# Self-study: a nanobody against the YdhG-like domain-containing protein

## The site

One residue stands out on this target: a tryptophan, the only one in its chain, exposed on a loop just after a proline. The target is the YdhG-like domain-containing protein from Acidithiobacillus, and the binder is a nanobody.

Target sequence: METAIMKSYPANFGQLAYNHDNKKRFLDESAKLLRAVAKAFPWMTGKVSKNPAGIAVGGAVYLHLEHPDKSRGILVTITHSACGGRSDGVLCYAQHRLPDIRGKLTRIPVSVPNRYLDISPEAITHAVQRMLTETVL

Starting nanobody sequence: QVQLQESGGGLVQPGGSLRLSCAASGSSDPFDIMGWYRQPPGKQREWVATILLYGSAMYADSVKGRFAISRDNAKNTVYLQMNDLKPEDTAVYYCNAIDIDDDSWGQGTQVTVSS

A model of the two together, with the target as the first chain:
Amino acid sequence: METAIMKSYPANFGQLAYNHDNKKRFLDESAKLLRAVAKAFPWMTGKVSKNPAGIAVGGAVYLHLEHPDKSRGILVTITHSACGGRSDGVLCYAQHRLPDIRGKLTRIPVSVPNRYLDISPEAITHAVQRMLTETVL
Amino acid sequence: QVQLQESGGGLVQPGGSLRLSCAASGSSDPFDIMGWYRQPPGKQREWVATILLYGSAMYADSVKGRFAISRDNAKNTVYLQMNDLKPEDTAVYYCNAIDIDDDSWGQGTQVTVSS
Repeated sequence: METAIMKSYPANFGQLAYNHDNKKRFLDESAKLLRAVAKAFPWMTGKVSKNPAGIAVGGAVYLHLEHPDKSRGILVTITHSACGGRSDGVLCYAQHRLPDIRGKLTRIPVSVPNRYLDISPEAITHAVQRMLTETVL
Repeated sequence: QVQLQESGGGLVQPGGSLRLSCAASGSSDPFDIMGWYRQPPGKQREWVATILLYGSAMYADSVKGRFAISRDNAKNTVYLQMNDLKPEDTAVYYCNAIDIDDDSWGQGTQVTVSS
């Protein structure tokens, strides 16, 4: 009986063979998850983008969250790397983004330690919420 | 099919309290993210509060300190306790539930705060 598994992010992407179909499914499911996270921050602008990467590098999916006044941003990354012909795993982490000298948030995150996260809408949303209350220098 | 049903709206005097409830049916698991939105007369829908699966909550600045969101995962129900109500809190209040597959809304419940 397959009921609850249809409502969760597939746990086995890191163990699947590296091929076009598995990469496409990874990108699509990761984007779906990050779009759900974006909806939790309706006062922010959220954009989801996919990077399928080259054949020797796994793909990534990004959520770019920006406050409308450009005072802060957060980048969430879900990445699927393949090294040595096998997937090594799927990672999720978040990073602060700050305005540049012109007051615009760039795609380049502020250099801070990555915040590695469990891959679920709840865990990612919780981490973003905590980051938004922080002062970043 | 997920269905959300709000209840507990009504007419209340300024300074009064109301408790809204939203029961979710059609899902075997609790939602990752649940929340409340409101639509004041003649205005666009605005976010009020969000609660995550394990109880972490976020609030709009206009309601912080006066409203409290909570959930009962066994009943698949989210609540909004509204205290110290003001005329500007008058709105139709909508429940929202989100997980990876679903983004569901209730029909709304009217809250009117007037003297």

Residues are numbered sequentially along each chain shown. The tryptophan is the target's Trp43. In the starting model, the binder's framework residue Trp47 packs against it and its neighbor Pro42. Around them lie a lysine-bearing helix (Lys32 to Ala40), an N-terminal loop (Thr3 to Tyr9) and a second helical stretch (Pro121 to Gln129).

Every structure and every binding effect below is computed; however plausible, none has been measured. Each mutant is compared with the current lead, which at first is the starting design.

## Asparagine at 27, tyrosine at 29, alanine at 98, glutamate at 99

Can you tell whether the mutant with asparagine in place of Ser27, tyrosine in place of Asp29, alanine in place of Ile98 and glutamate in place of Asp99 is better than the current lead, worse, or the same?

Prediction: Much worse, so the lead stays. In the lead, Ile98 in CDR3 rests on the target's Ala36 and Lys39. Ser27 (CDR1) and Asp99 (CDR3) only graze the target, and Asp29 (CDR1) has no steady contact. The mutant yields no pose worth trusting, so its new contacts can't be read. Shrinking Ile98 may cost nonpolar surface, but four edits move together and none can be singled out.

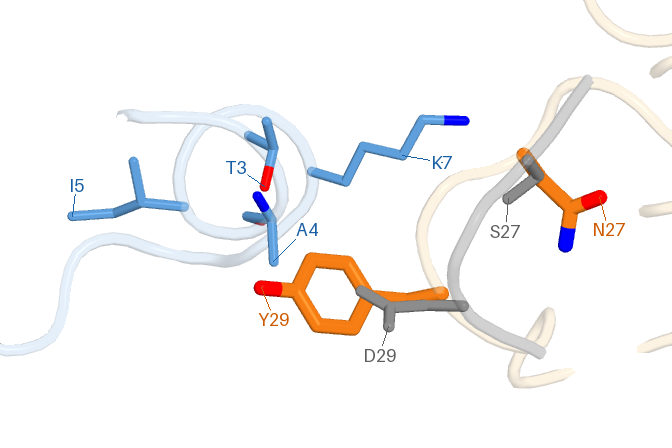
Close-up of tyrosine at 29 and asparagine at 27, laid onto the earlier design's pose, with the old side chains gray, the new ones orange and the target's Thr3, Ala4, Ile5 and Lys7 blue. Dashes in these pictures mark polar contacts in a single prediction; the text follows the consensus of the predictions, so the two can differ.

## Tryptophan at 32, glutamine at 101

Assess whether tryptophan in place of Asp32 together with glutamine in place of Asp101 damages binding to the target.

Prediction: It does; binding suffers, and the lead is kept. Asp32, in CDR1, packs on the target's Pro121 and Glu122. Asp101, in CDR3, forms a salt bridge with Lys32 and packs on Lys7, while its side chain hydrogen-bonds to Lys7's backbone. The mutant's pose is too uncertain to show what replaces these. Both edits remove a negative charge near lysines, a likely cost, though the pair can't be separated.

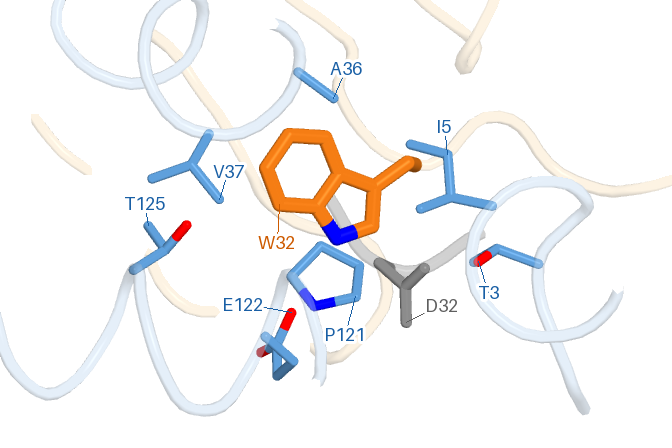
Close-up of tryptophan at 32, with the target's Thr3, Ile5, Ala36, Val37, Pro121, Glu122 and Thr125.

## Aspartate at 33

Is binding gained or reduced with aspartate in place of Ile33?

Prediction: Reduced, and heavily; the lead doesn't change. Ile33 is a CDR1 residue that packs on the target's Ala40. No dependable pose emerges for the mutant. This edit stands alone, so the loss belongs to it. The probable reason is that a charged side chain replaces a nonpolar one beside a nonpolar alanine.

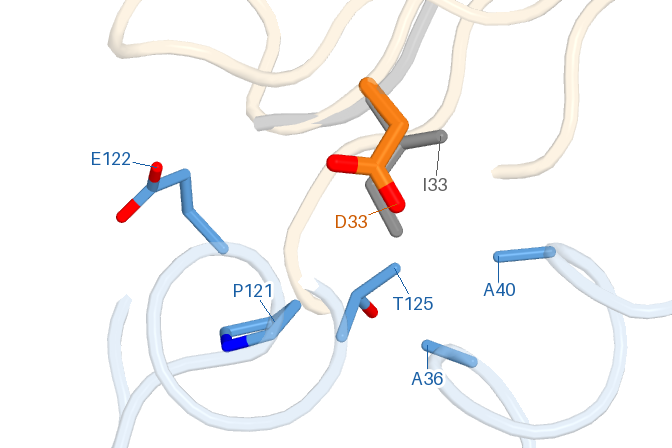
Close-up of aspartate at 33, laid onto the earlier design's pose, with the target's Ala36, Ala40, Pro121, Glu122 and Thr125.

## Leucine at 32, asparagine at 101

What's the binding verdict on leucine in place of Asp32 with asparagine in place of Asp101?

Prediction: Unfavorable: weaker binding, and the lead holds. The starting contacts are those already met: Asp32 on Pro121 and Glu122, Asp101 on Lys7 and Lys32. Again the model commits to no clear pose. Asparagine is close to aspartate in size but uncharged, so it can't keep the salt bridge with Lys32. That may contribute, but leucine at 32 could matter as much.

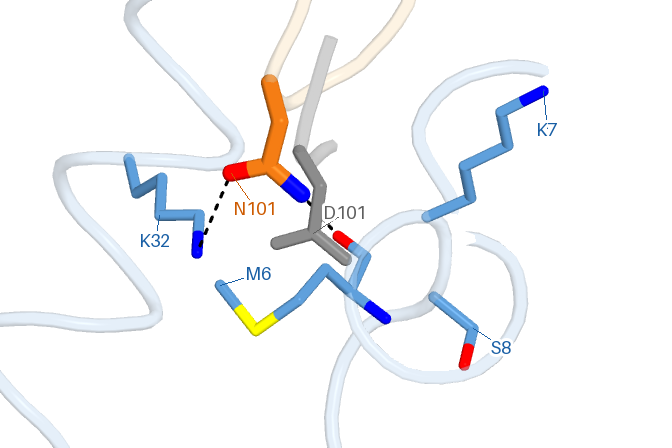
Close-up of asparagine at 101, with the target's Met6, Lys7, Ser8 and Lys32.

## Threonine at 27, phenylalanine at 100

Is binding preserved, improved, or reduced following threonine in place of Ser27 and phenylalanine in place of Ile100?

Prediction: Improved, and this mutant becomes the current lead. Ile100, in CDR3, packs on the target's Lys7, Ser8, Tyr9, Lys32 and Leu33. Phe100 keeps all five and adds Glu29, as its larger side chain might allow. Residue 27 still makes only a glancing contact, now with Met6. Elsewhere, Asp29 and Phe31 pack on Met6, and Asp32's side chain hydrogen-bonds to Glu122's backbone. In exchange, Leu52 leaves Glu122 and Asp102 loses a salt bridge with Lys7. The two edits share the credit.

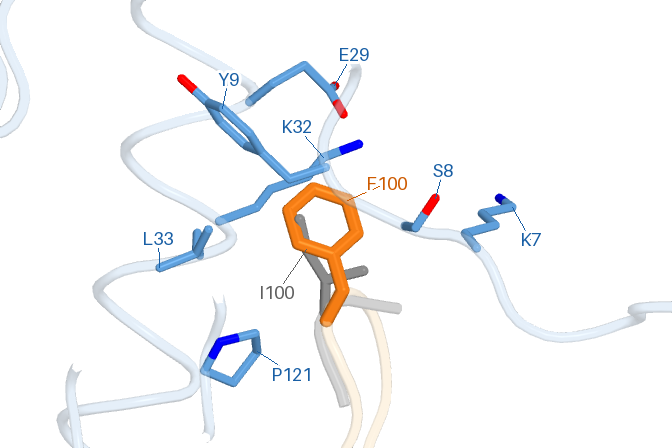
Close-up of phenylalanine at 100, with the target's Lys7, Ser8, Tyr9, Glu29, Lys32, Leu33 and Pro121.

## Threonine at 30

Does binding survive threonine in place of Pro30 intact?

Prediction: No, it weakens, and the lead remains. Both Pro30 and Thr30, in CDR1, merely skim the target's Met6. Neighboring Asp29 even gains a hydrogen bond from its side chain to Met6's backbone. The contacts therefore don't explain the loss.

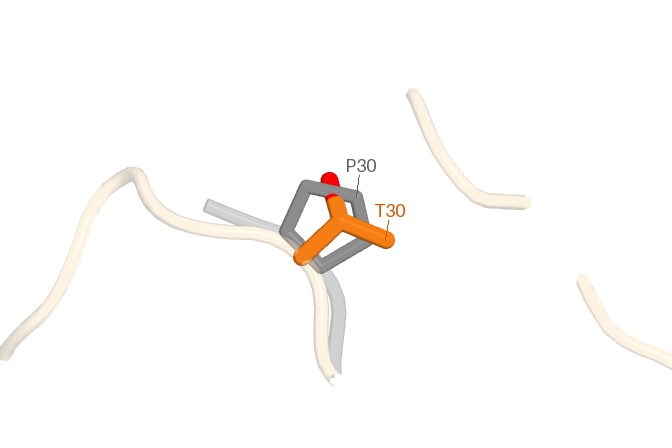
Close-up of threonine at 30, where no target residue is close enough to be drawn.

## Phenylalanine at 29, threonine at 30

Is the mutant with phenylalanine in place of Asp29 and threonine in place of Pro30 better than the current lead, worse, or the same?

Prediction: Worse; the lead is unchanged. Asp29 packs on the target's Met6, and Phe29 reaches both Met6 and Ile5. Thr30 loses even the faint touch that Pro30 had. A greasy ring on greasy residues looks sensible, yet it doesn't rescue this pair. Threonine at 30 is already predicted to be harmful alone, so the part played by Phe29 is unclear here.

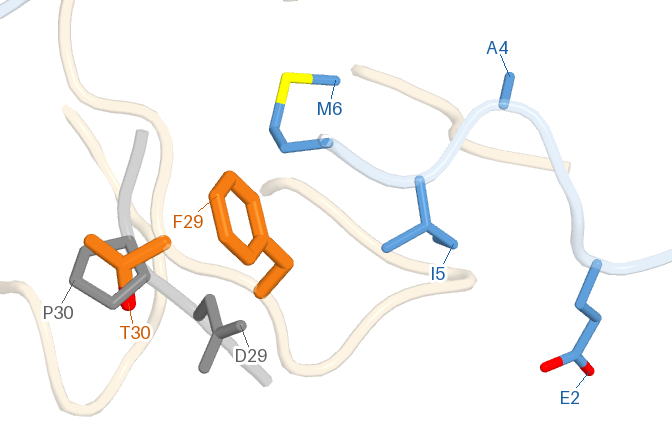
Close-up of phenylalanine at 29 and threonine at 30, with the target's Glu2, Ala4, Ile5 and Met6.

## Phenylalanine at 29

Assess whether phenylalanine in place of Asp29, with Pro30 left alone, damages binding to the target.

Prediction: It does; binding suffers, and the lead stands. Phe29 packs on the target's Met6, just as Asp29 does, but nearby Phe31 loses its own packing on Met6. The new ring may simply take over a surface that another ring already covers. In this background, the edit is unfavorable by itself.

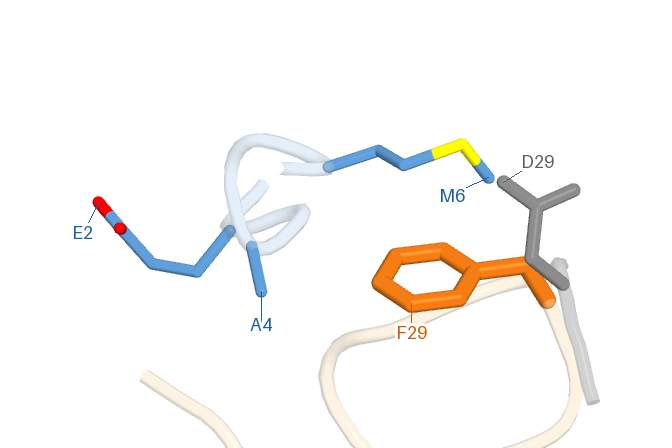
Close-up of phenylalanine at 29, with the target's Glu2, Ala4 and Met6.

## Threonine at 98, glycine at 100

Is binding gained or reduced with threonine in place of Ile98 and glycine in place of Phe100?

Prediction: Reduced, by a large margin, so nothing is carried forward. Ile98 packs on the target's Ala36 and Lys39; Phe100 covers Lys7, Ser8, Tyr9, Glu29, Lys32 and Leu33. The model offers no reliable placement for the mutant. Glycine has no side chain to cover that patch, which probably hurts, though threonine at 98 may add to the damage.

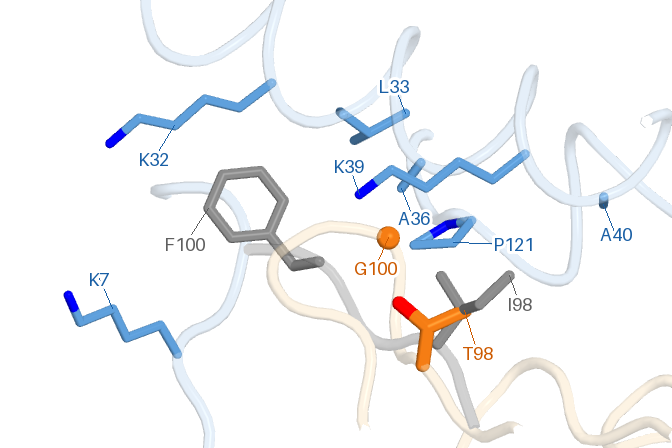
Close-up of glycine at 100 and threonine at 98, laid onto the earlier design's pose, with the target's Lys7, Lys32, Leu33, Ala36, Lys39, Ala40 and Pro121.

## Leucine at 54, methionine at 100

What's the binding verdict on leucine in place of Tyr54 with methionine in place of Phe100?

Prediction: Unfavorable: weaker binding, and the lead is retained. Leu54, in CDR2, still packs on the target's Glu122, as Tyr54 does. Met100 keeps Tyr9, Lys32 and Leu33 and adds Pro121, but gives up Lys7, Ser8 and Glu29. Asp29 and Phe31 leave Met6, and Asp32 loses its hydrogen bond to Glu122's backbone. A new salt bridge from Asp99 to Lys7 and a backbone hydrogen bond from Leu53 to Glu122 seem not to compensate. The edits can't be told apart.

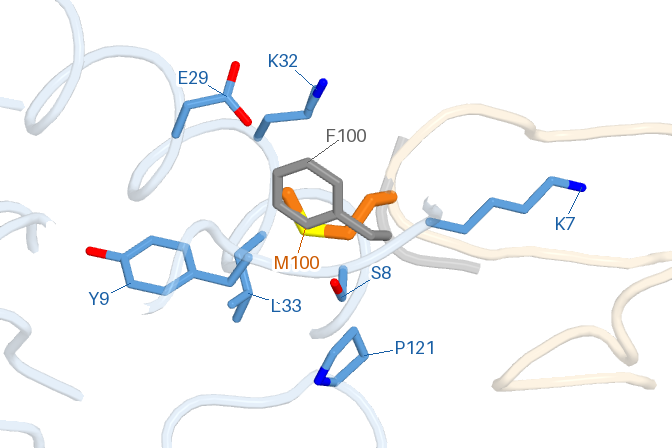
Close-up of methionine at 100, with the target's Lys7, Ser8, Tyr9, Glu29, Lys32, Leu33 and Pro121.

## Threonine at 57

Is binding preserved, improved, or reduced following threonine in place of Ala57?

Prediction: Improved, and the mutant is the new current lead. Residue 57 sits in CDR2, where its backbone hydrogen-bonds to the target's Gln129 both before and after. The listed contacts don't show where the gain comes from, but as the only change, threonine earns it.

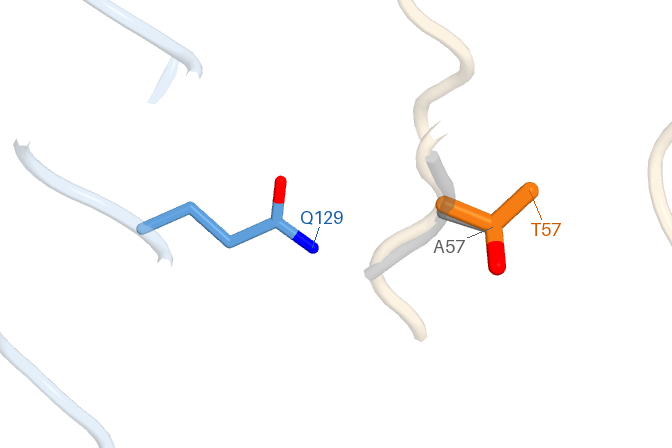
Close-up of threonine at 57, with the target's Gln129.

## Valine at 99, isoleucine at 100

Does binding survive valine in place of Asp99 and isoleucine in place of Phe100 intact?

Prediction: Yes, and it improves; this mutant takes over as the current lead. Asp99 packs on the target's Met6, whereas Val99 hardly meets Lys7 and Ala36. Ile100 keeps Ser8, Tyr9, Lys32 and Leu33, drops Lys7 and Glu29, and gains Pro121. Ile98 now packs on Ala40 and Asp101 on Lys32, while Asp29 leaves Met6. Position 100 is back to its original isoleucine, so phenylalanine isn't essential there. Which edit helps is unresolved.

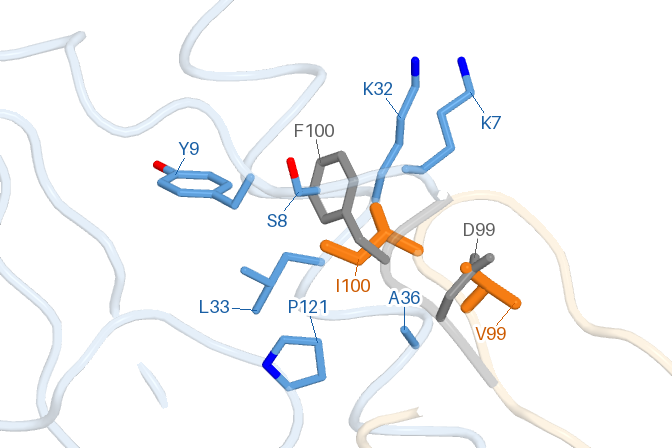
Close-up of isoleucine at 100 and valine at 99, with the target's Lys7, Ser8, Tyr9, Lys32, Leu33, Ala36 and Pro121.

## Phenylalanine at 29, glutamine at 56, aspartate at 99, isoleucine at 102

Is the mutant with phenylalanine in place of Asp29, glutamine in place of Ser56, aspartate in place of Val99 and isoleucine in place of Asp102 better than the current lead, worse, or the same?

Prediction: Better, and it becomes the current lead. Asp29 had only a slight contact with Met6; Phe29 packs on the target's Ile5, Met6 and Lys7. In CDR2, Ser56's hydrogen bond to His126 gives way to Gln56 packing on His126 and Gln129. Asp99 forms a salt bridge with Lys7, as opposite charges would suggest. Ile102, in CDR3, packs on Ile5, where Asp102 had barely met Lys39.

Asp32 also gains a salt bridge with Lys7, and Tyr37 packs on Pro42. Contacts from Phe31 to Met6, Ile33 to Pro121 and Met58 to Phe41 disappear. Phe29 was unfavorable in an earlier background, so its value seems to depend on its surroundings. The four edits share the credit.

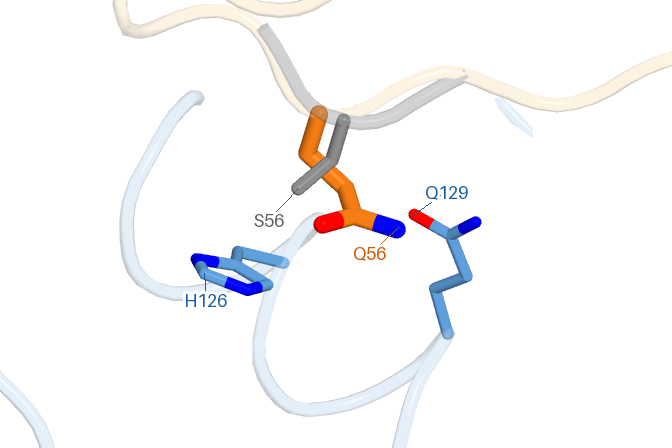
Close-up of glutamine at 56, with the target's His126 and Gln129.

## Glutamate at 32

Assess whether glutamate in place of Asp32 damages binding to the target.

Prediction: It does; binding suffers, and the lead stays put. Glu32 still packs on the target's Pro121 and Glu122, and its side chain still hydrogen-bonds to Glu122's backbone. The salt bridge with Lys7 is gone, however. Asp99 also loses its contacts with Lys7, and Phe29 leaves Ile5. The charge is the same, so the longer side chain is the likely problem.

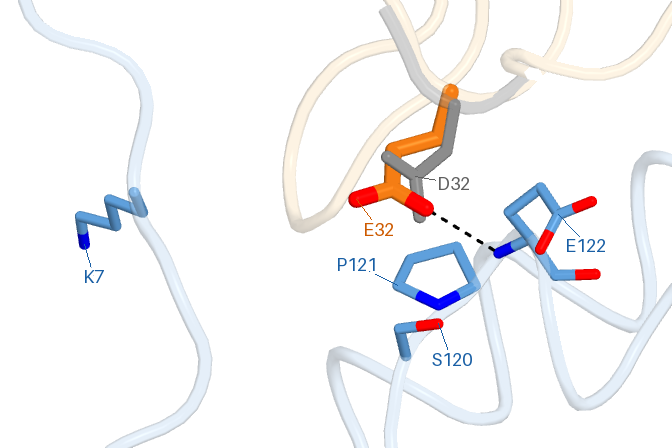
Close-up of glutamate at 32, with the target's Lys7, Ser120, Pro121 and Glu122.

## Phenylalanine at 54, tyrosine at 102

Is binding gained or reduced with phenylalanine in place of Tyr54 and tyrosine in place of Ile102?

Prediction: Reduced, and strongly; the lead isn't replaced. Phe54 still packs on the target's Glu122, and Tyr102 still packs on Ile5. Ile33 gains Pro121 and Ile100 gains Ser8, but Asp32 loses its salt bridge with Lys7. That loss may contribute, yet the contacts don't fully account for so large a drop, nor do they say which edit is responsible.

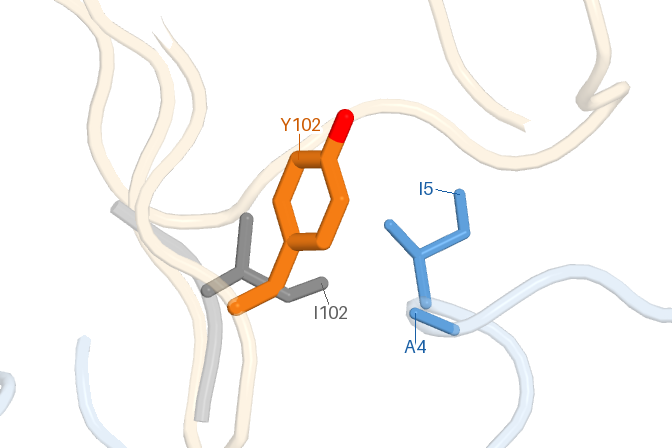
Close-up of tyrosine at 102, with the target's Ala4 and Ile5.

## Alanine at 30, aspartate at 54, lysine at 56, arginine at 100

What's the binding verdict on alanine in place of Pro30, aspartate in place of Tyr54, lysine in place of Gln56 and arginine in place of Ile100?

Prediction: Unfavorable: far weaker binding, so the lead survives. Pro30 only brushes the target's Lys7, but Tyr54 packs on Glu122, Gln56 on His126 and Gln129, and Ile100 on Tyr9, Lys32, Leu33 and Pro121. The mutant's pose can't be relied on. Two edits probably set like charges near each other, Asp54 by Glu122 and Arg100 by Lys32, but the blame can't be divided.

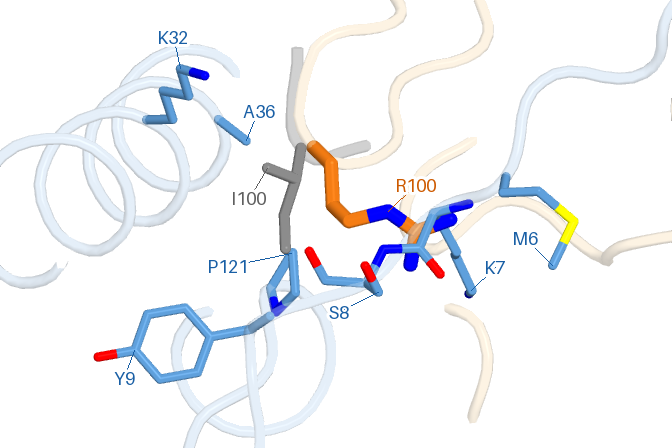
Close-up of arginine at 100, laid onto the earlier design's pose, with the target's Met6, Lys7, Ser8, Tyr9, Lys32, Ala36 and Pro121.

## Tyrosine at 32

Is binding preserved, improved, or reduced following tyrosine in place of Asp32?

Prediction: Reduced, and severely; the lead is untouched. Asp32 has a salt bridge with the target's Lys7, packs on Pro121 and Glu122, and hydrogen-bonds through its side chain to Glu122's backbone. The mutant's own contacts remain unknown for want of a trustworthy pose. Tyrosine is bulkier and lacks the negative charge that Lys7 appears to favor, and here it is the only edit.

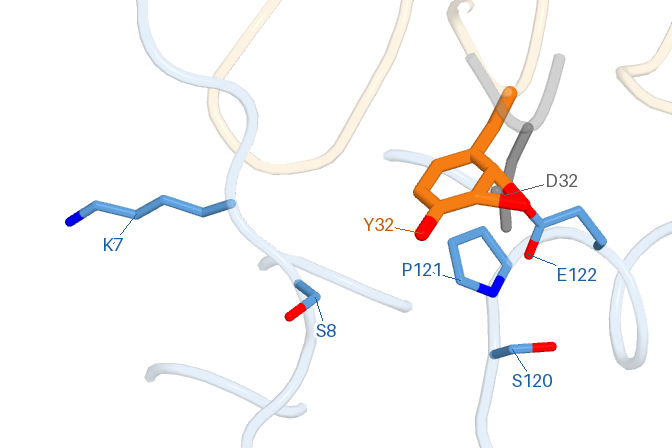
Close-up of tyrosine at 32, with the target's Lys7, Ser8, Ser120, Pro121 and Glu122.

## Tyrosine at 58, tyrosine at 101

Does binding survive tyrosine in place of Met58 and tyrosine in place of Asp101 intact?

Prediction: No, it weakens greatly, and the lead is kept. Met58, in CDR2, packs on the target's Gln129; Asp101 packs on Lys32 and forms a salt bridge with it. The model can't settle the mutant into a convincing pose. Losing the negative charge opposite Lys32 is a plausible cause, but the edit at 58 may share it.

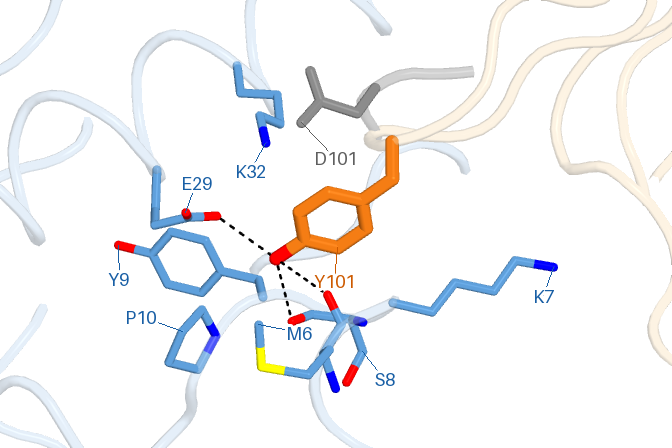
Close-up of tyrosine at 101, with the target's Met6, Lys7, Ser8, Tyr9, Pro10, Glu29 and Lys32.

## The overall best

The best design is the mutant that brought in Phe29, Gln56, Asp99 and Ile102. It is predicted to bind far better than the start, from which it differs at five positions: Thr27, Phe29, Gln56, Thr57 and Ile102. Positions 99 and 100 changed along the way but end as they began.

Final nanobody sequence: QVQLQESGGGLVQPGGSLRLSCAASGTSFPFDIMGWYRQPPGKQREWVATILLYGQTMYADSVKGRFAISRDNAKNTVYLQMNDLKPEDTAVYYCNAIDIDIDSWGQGTQVTVSS

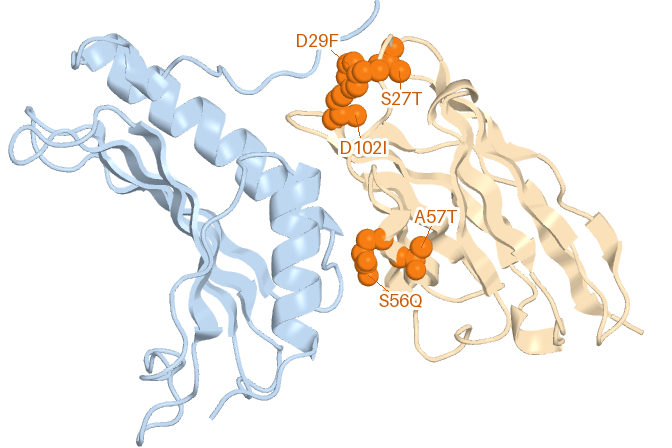
The whole final complex, with the target pale blue, the binder pale orange and the side chains that differ from the start shown as orange spheres.

## What this target wants from a binder

The predictions favor negative charge facing the target's lysines. Asp32 is the clearest case: glutamate and tyrosine each lose alone, and tryptophan and leucine lose in company. Asp101 pairs with Lys32, and all three of its uncharged replacements fail, though always alongside another edit. Asp99 pairs with Lys7 in the best design, but valine there was once part of an improvement, so that preference is less firm.

They also favor nonpolar side chains in the middle of the interface. Ile33 should not become aspartate. Position 100 appears to accept isoleucine or phenylalanine, while mutants with glycine, methionine or arginine there all lose. Ile98 looks worth keeping, since alanine and threonine both appear in losing mutants. Near Ile5, Phe29 and Ile102 belong to the best combination, but Phe29 loses in an earlier background.

In CDR2, Thr57 is a gain on its own, and Gln56 is part of a winning set. Tyr54 is best left alone, as every mutant that changes it loses, though never by that edit alone. Pro30 also merits keeping. The framework residues Trp47 and Tyr37, against Pro42 and Trp43, were never varied, so their importance is suggested only by their contacts.